Researcher: The target is an ester cyclase from Anaerolineae.

Target sequence: MSIESNKAVVRRFREALAAGDVDEAFAVFAPDAVIHMGSAPEPLGMEGFKQMGQLLLSAFSGSSSTVEAMIAEGDLVVSRITFRGTHTGDLMGIPPTGKSVAMSEIIIDRVVEGQIVESWRLFDQMAMMQQLGLIPTPDRAG

Starting minibinder: SLLKELRPSLSKVYKLEDFQEKKELLKKDLKKIGKKYGVDKDFVKEQVKEISEIPDGDEAGLTTFMLDLFMHFFKNYPN

Modeller: All structures and binding outcomes here are computed, and none has been checked by experiment.

Researcher: The first round changes the binder's Glu59 to Phe and Phe70 to Ile. Glu59 grazes the target's Leu134 and Ile135, while Phe70 rests against its Leu55 and Met92. What happens?

Modeller: Predicted binding is greatly reduced, with no reliable bound arrangement. The shorter Ile may not span both target residues as the ring does, though either substitution could be responsible.

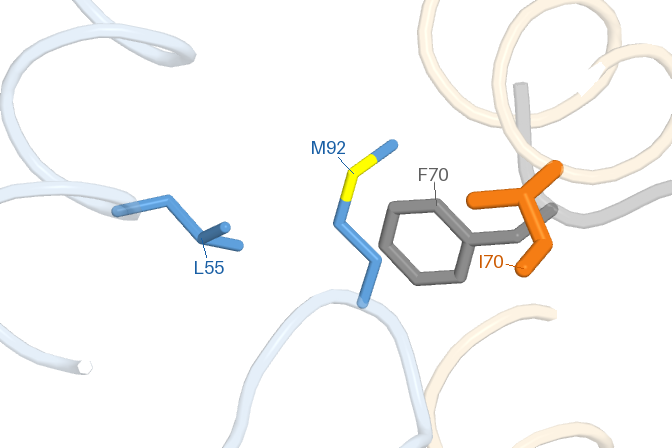
Phe70 to Ile beside the target's Leu55 and Met92, with the old side chain gray, the new one orange and target residues blue. Here and below, any dashes link polar atoms that lie close in one sampled model; only those that persist from model to model count as bonds in the text.

Researcher: Back on the starting design, what about Arg7 to Tyr and Ala60 to Val? Arg7 forms a salt bridge with the target's Asp90, and Ala60 meets its Ile135.

Modeller: This is expected to be a much weaker binder, and its placement is uncertain. Tyr cannot supply the positive charge that Asp90 pairs with, and Val may crowd Ile135.

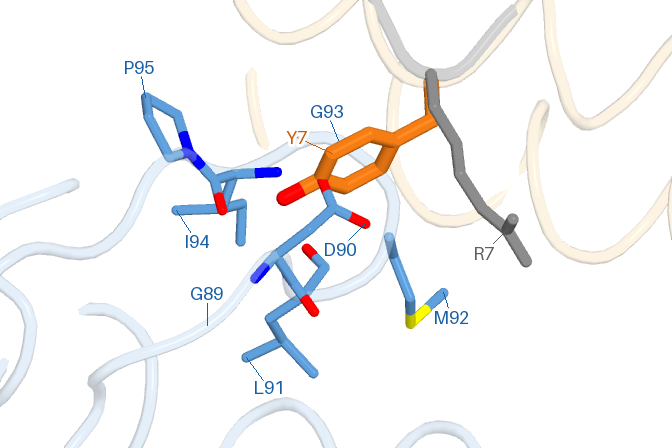
Arg7 to Tyr near the target's Asp90, overlaid on the earlier design's pose.

Researcher: Next come Leu10 to Gln and Phe70 to Met. Leu10 brushes the target's Met92 and Gly93, and Phe70 shares that Met92 contact.

Modeller: Predicted binding is sharply reduced, and no convincing complex emerges. A polar Gln and a flexible Met may give Met92 a poorer surface to lean on.

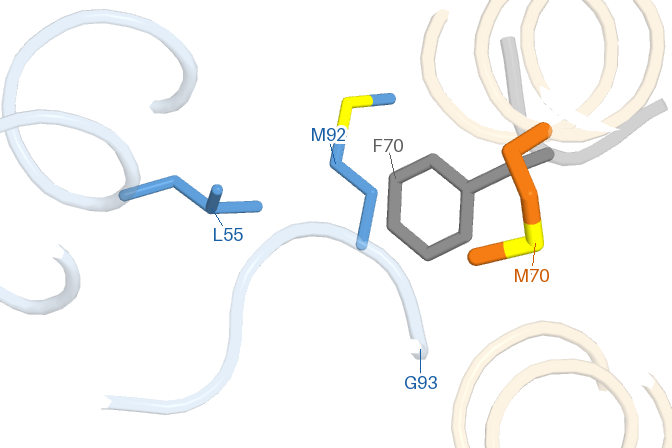
Phe70 to Met near the target's Leu55, Met92 and Gly93.

Researcher: And Thr63 to Val with Phe70 to Ala? Thr63 lies against the target's Met129 and Leu134, and Phe70 against Leu55 and Met92.

Modeller: A far weaker binder is expected, again without a dependable pose. Val is about the size of Thr, whereas Ala removes a whole ring, so I suspect a gap at position 70.

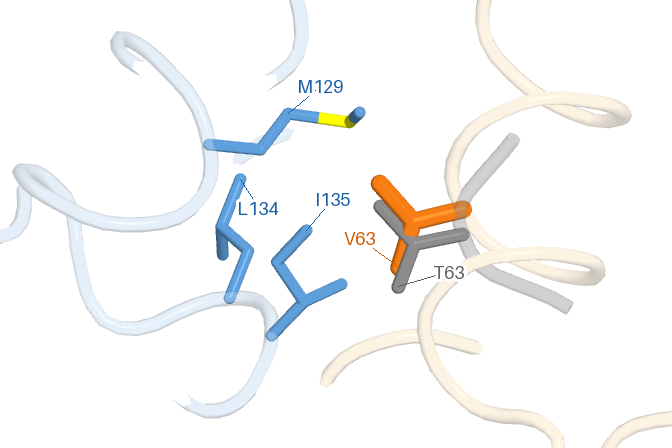
Thr63 to Val beside the target's Met129, Leu134 and Ile135.

Researcher: What about Leu10 to Glu and Glu59 to Ile? Both touch the target lightly, Leu10 at Met92 and Gly93, and Glu59 at Leu134 and Ile135.

Modeller: Predicted binding is heavily reduced, and the binder finds no clear position. Glu10 might put a charge in nonpolar surroundings or disturb the binder's own packing.

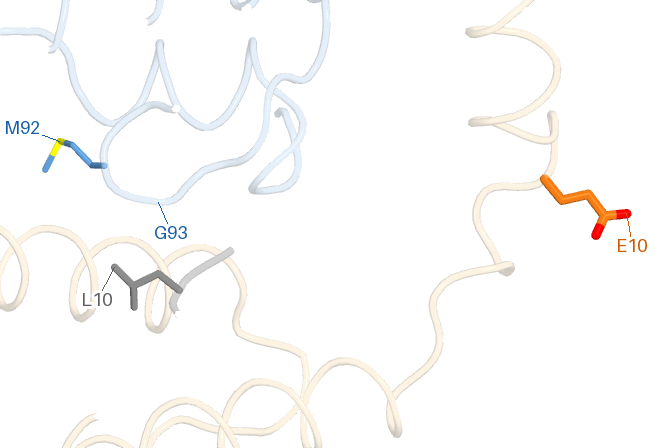
Leu10 to Glu near the target's Met92 and Gly93, overlaid on the earlier design's pose.

Researcher: Then Thr63 to Trp, at the contact with the target's Met129 and Leu134, and Phe70 to Leu, at Leu55 and Met92?

Modeller: It is expected to be a much weaker binder, with no trustworthy arrangement. Trp may be too bulky, and Leu may cover less than Phe. Every replacement of Phe70 has fared badly, though always alongside another substitution.

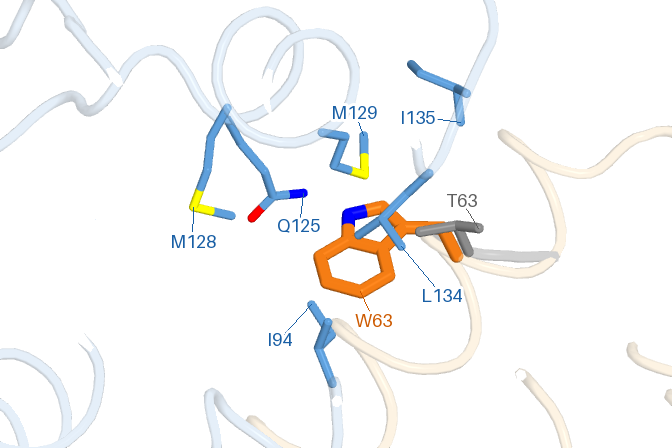
Thr63 to Trp near the target's Met129 and Leu134, overlaid on the earlier design's pose.

Researcher: Now Leu67 to Tyr and Phe74 to Tyr. Leu67 contacts the target's Met92, Gln125 and Met129, and Phe74 its Gln51 and Met52.

Modeller: Predicted binding is greatly reduced. Yet Tyr67 keeps those neighbors and hydrogen bonds to Gln125, while Tyr74 adds Leu44 and Gly48 and hydrogen bonds to the backbone of Gly48 and Met52. The binder's Thr63 does lose Leu134, but the contacts hardly explain the drop. Burying hydroxyls may cost more than the new bonds return.

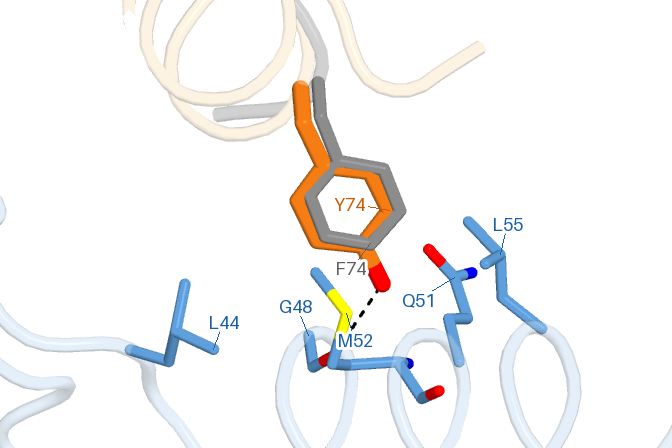
Phe74 to Tyr among the target's Leu44, Gly48, Gln51 and Met52.

Researcher: Suppose Phe74 to Tyr, by Gln51 and Met52, comes with Met71 to Phe. Met71 sits against the target's Met52 and Met92.

Modeller: The variant is expected to be a far weaker binder, and its pose is unresolved. A rigid ring may fit between those methionines less easily than Met does. Tyr74, common to this round and the previous one, is also suspect.

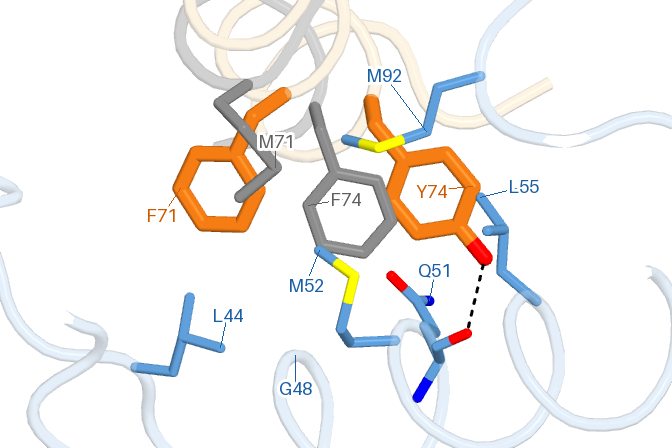
Phe74 to Tyr and Met71 to Phe near the target's Gln51, Met52 and Met92.

Researcher: What of Leu3 to Phe and Glu59 to Tyr? Leu3 has no consistent target contact, and Glu59 only skims the target's Leu134 and Ile135.

Modeller: Predicted binding is improved, making this the running best. Tyr59 lies against the target's Ile135 and Pro136, Phe3 still has no lasting contact, and the binder's Leu67 loses Met129. A ring plausibly suits that nonpolar loop better than a carboxylate. Phe59 appeared in a poor variant, but that one also lacked Phe70.

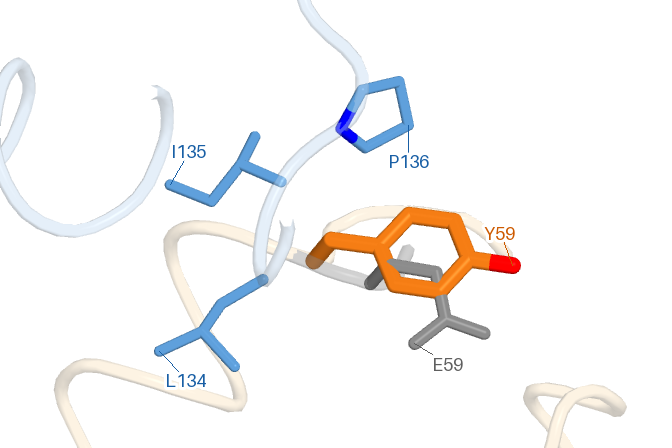
Glu59 to Tyr beside the target's Leu134, Ile135 and Pro136.

Researcher: From that design, consider Tyr59 to Glu, at Ile135 and Pro136, with Thr64 to Ala. Thr64 hydrogen bonds to the target's Gln125.

Modeller: Against the running best, predicted binding is sharply reduced. Glu59 returns to glancing contact with Leu134 and Ile135, and Ala64, lacking a hydroxyl, scarcely meets Gln125. Both losses could matter.

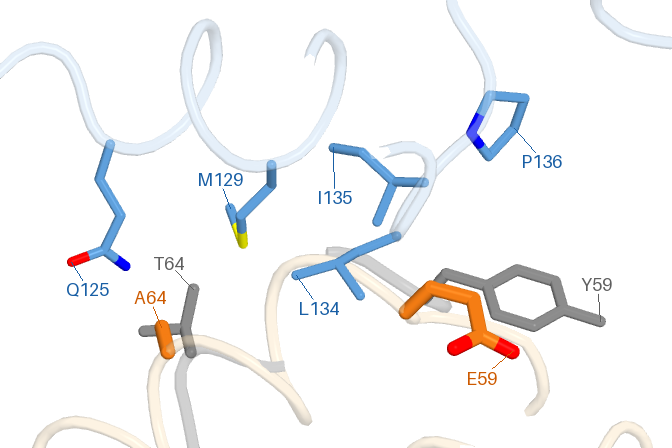
Tyr59 to Glu and Thr64 to Ala near the target's Gln125, Ile135 and Pro136.

Researcher: How about Tyr14 to Ile and Lys75 to His? Tyr14 covers the target's Gly93, Ile94, Pro95 and Leu134. Lys75 touches its Glu42 and hydrogen bonds to the Pro43 backbone.

Modeller: Expect a much weaker binder, with no settled pose. Ile probably cannot cover that loop like a flat ring, and His may also contribute.

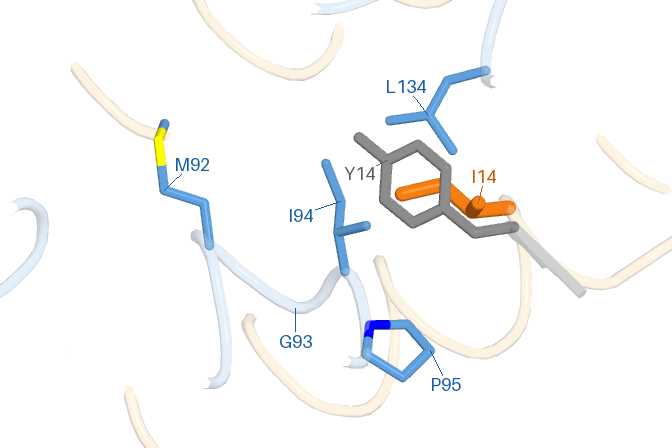
Tyr14 to Ile beside the target's Gly93, Ile94, Pro95 and Leu134.

Researcher: Next are Thr63 to Gln and Leu67 to Ile. In the running best, Thr63 contacts the target's Met129, and Leu67 its Met92 and Gln125.

Modeller: Predicted binding is greatly reduced. Gln63 keeps Met129 and reaches Ile135, and Ile67 keeps both partners, but the binder's Tyr14 loses Leu134. A longer polar side chain may unsettle this hydrophobic patch.

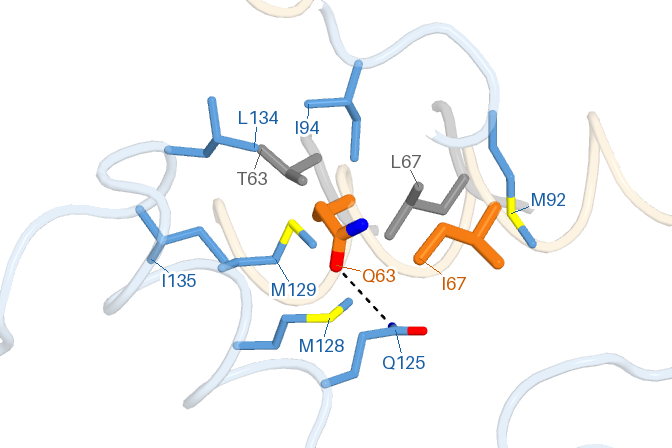
Leu67 to Ile and Thr63 to Gln near the target's Met92, Gln125, Met129 and Ile135.

Researcher: And Leu67 to Ile, by Met92 and Gln125, paired with Asn79 to Gly? Asn79 just brushes the target's Gln51.

Modeller: Predicted binding is reduced, though less severely. Ile67 adds the target's Met129, and Gly79 has no persistent contact. The contacts give no clear explanation, but Ile branches close to the backbone and may suit this helix less than Leu.

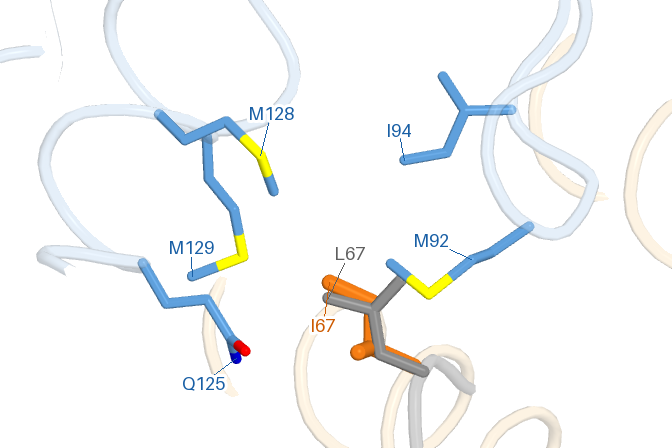
Leu67 to Ile beside the target's Met92, Gln125 and Met129.

Researcher: What about Tyr14 to Phe, along the target's Gly93 to Pro95 and Leu134, with Thr63 to Ile, against Met129?

Modeller: A far weaker binder is expected, and no credible complex forms. The Tyr hydroxyl may matter, although it shows no hydrogen bond to the target, or Ile may be too large at position 63.

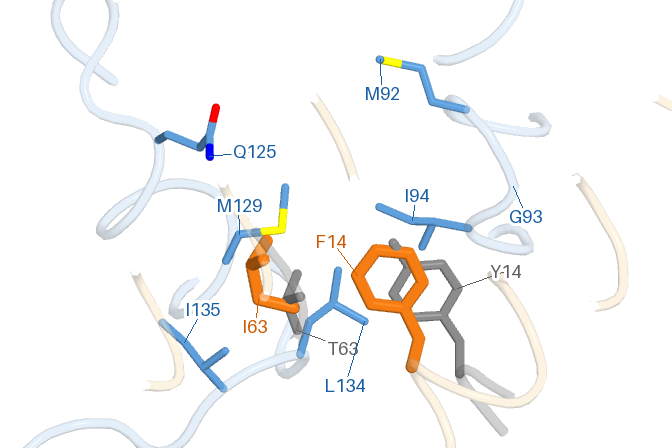
Tyr14 to Phe and Thr63 to Ile near the target's Ile94, Met129 and Leu134.

Researcher: Then Arg7 to Lys and Lys75 to Val? Arg7 pairs with the target's Asp90, and Lys75 meets its Glu42 and the Pro43 backbone.

Modeller: Predicted binding is improved, and this becomes the running best. Lys7 preserves the salt bridge. Val75 gives up the hydrogen bond but stays against Glu42, and the binder's Met71 gains the target's Ala40. A compact side chain may let that loop settle closer, though neither substitution is isolated.

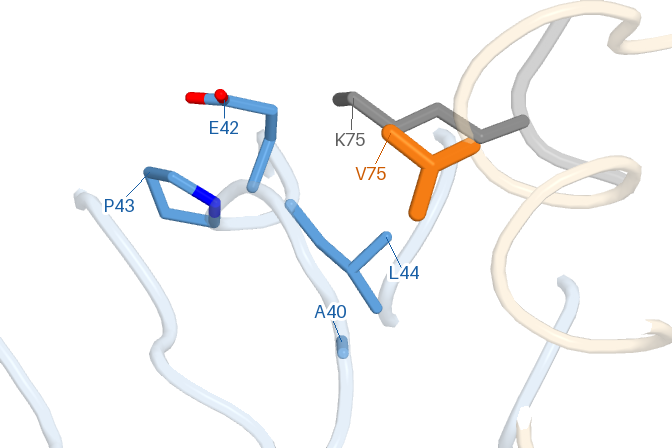
Lys75 to Val beside the target's Ala40, Glu42 and Pro43.

Researcher: Building on that, what about Thr63 to Val and Asn76 to Lys? Here Thr63 touches the target's Met129 and Leu134, and Asn76 grazes its Pro41.

Modeller: This is expected to be a stronger binder, and both substitutions are kept. Val63 holds the same neighbors with a methyl replacing the hydroxyl, and Lys76 forms a salt bridge with the target's Glu42. Either could help. Val63's presence here also suggests that Ala70 was the trouble in their earlier pairing.

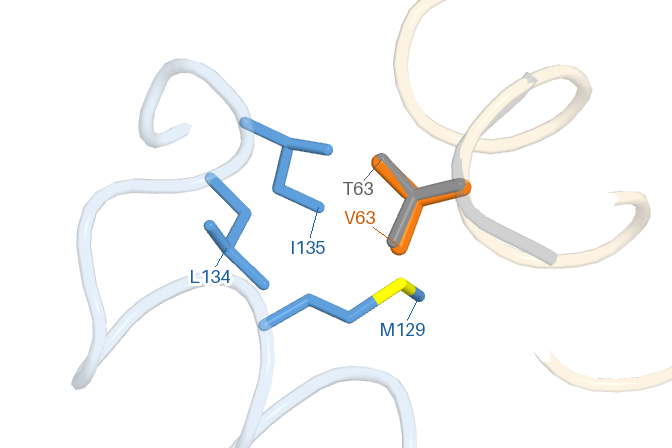
Thr63 to Val beside the target's Met129, Leu134 and Ile135.

Researcher: Which design is best overall?

Modeller: That one, carrying Phe3, Lys7, Tyr59, Val63, Val75 and Lys76. Its interface is modelled with confidence, and its predicted binding is greatly improved over the start.

Final sequence: SLFKELKPSLSKVYKLEDFQEKKELLKKDLKKIGKKYGVDKDFVKEQVKEISEIPDGDYAGLVTFMLDLFMHFFVKYPN

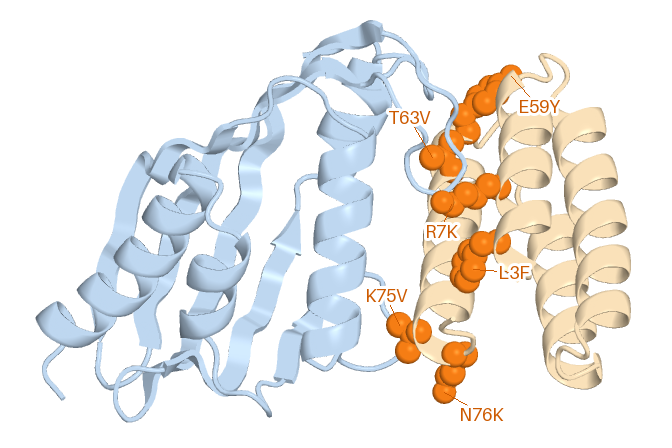
The final complex, with the target pale blue, the binder pale orange and side chains that differ from the start as orange spheres.

Researcher: So what does this target want from a binder?

Modeller: The predictions favor a largely hydrophobic face on the binder's fourth helix. Phe70 and Met71 meet the target's Met92, with Leu55 and Met52 alongside. Phe74 lies by Gln51 and Met52, and Leu67 by Met92 and Gln125. Small side chains suit positions 60 and 63, against Ile135 and Met129, while Tyr59 covers Ile135 and Pro136 and Val75 rests by Pro41 and Glu42.

On the first helix, they favor Tyr14 and Leu10 along the target loop around Gly93, which hydrogen bonds backbone to backbone with the binder's Ser11. Positive charges at binder positions 7 and 76 complement the target's Asp90 and Glu42.

They argue against replacing Phe70 or Tyr14, putting polar groups at 10, enlarging 63, introducing Tyr at 67 or 74, or removing Thr64's hydroxyl. Because the substitutions all come in pairs, each preference remains an inference.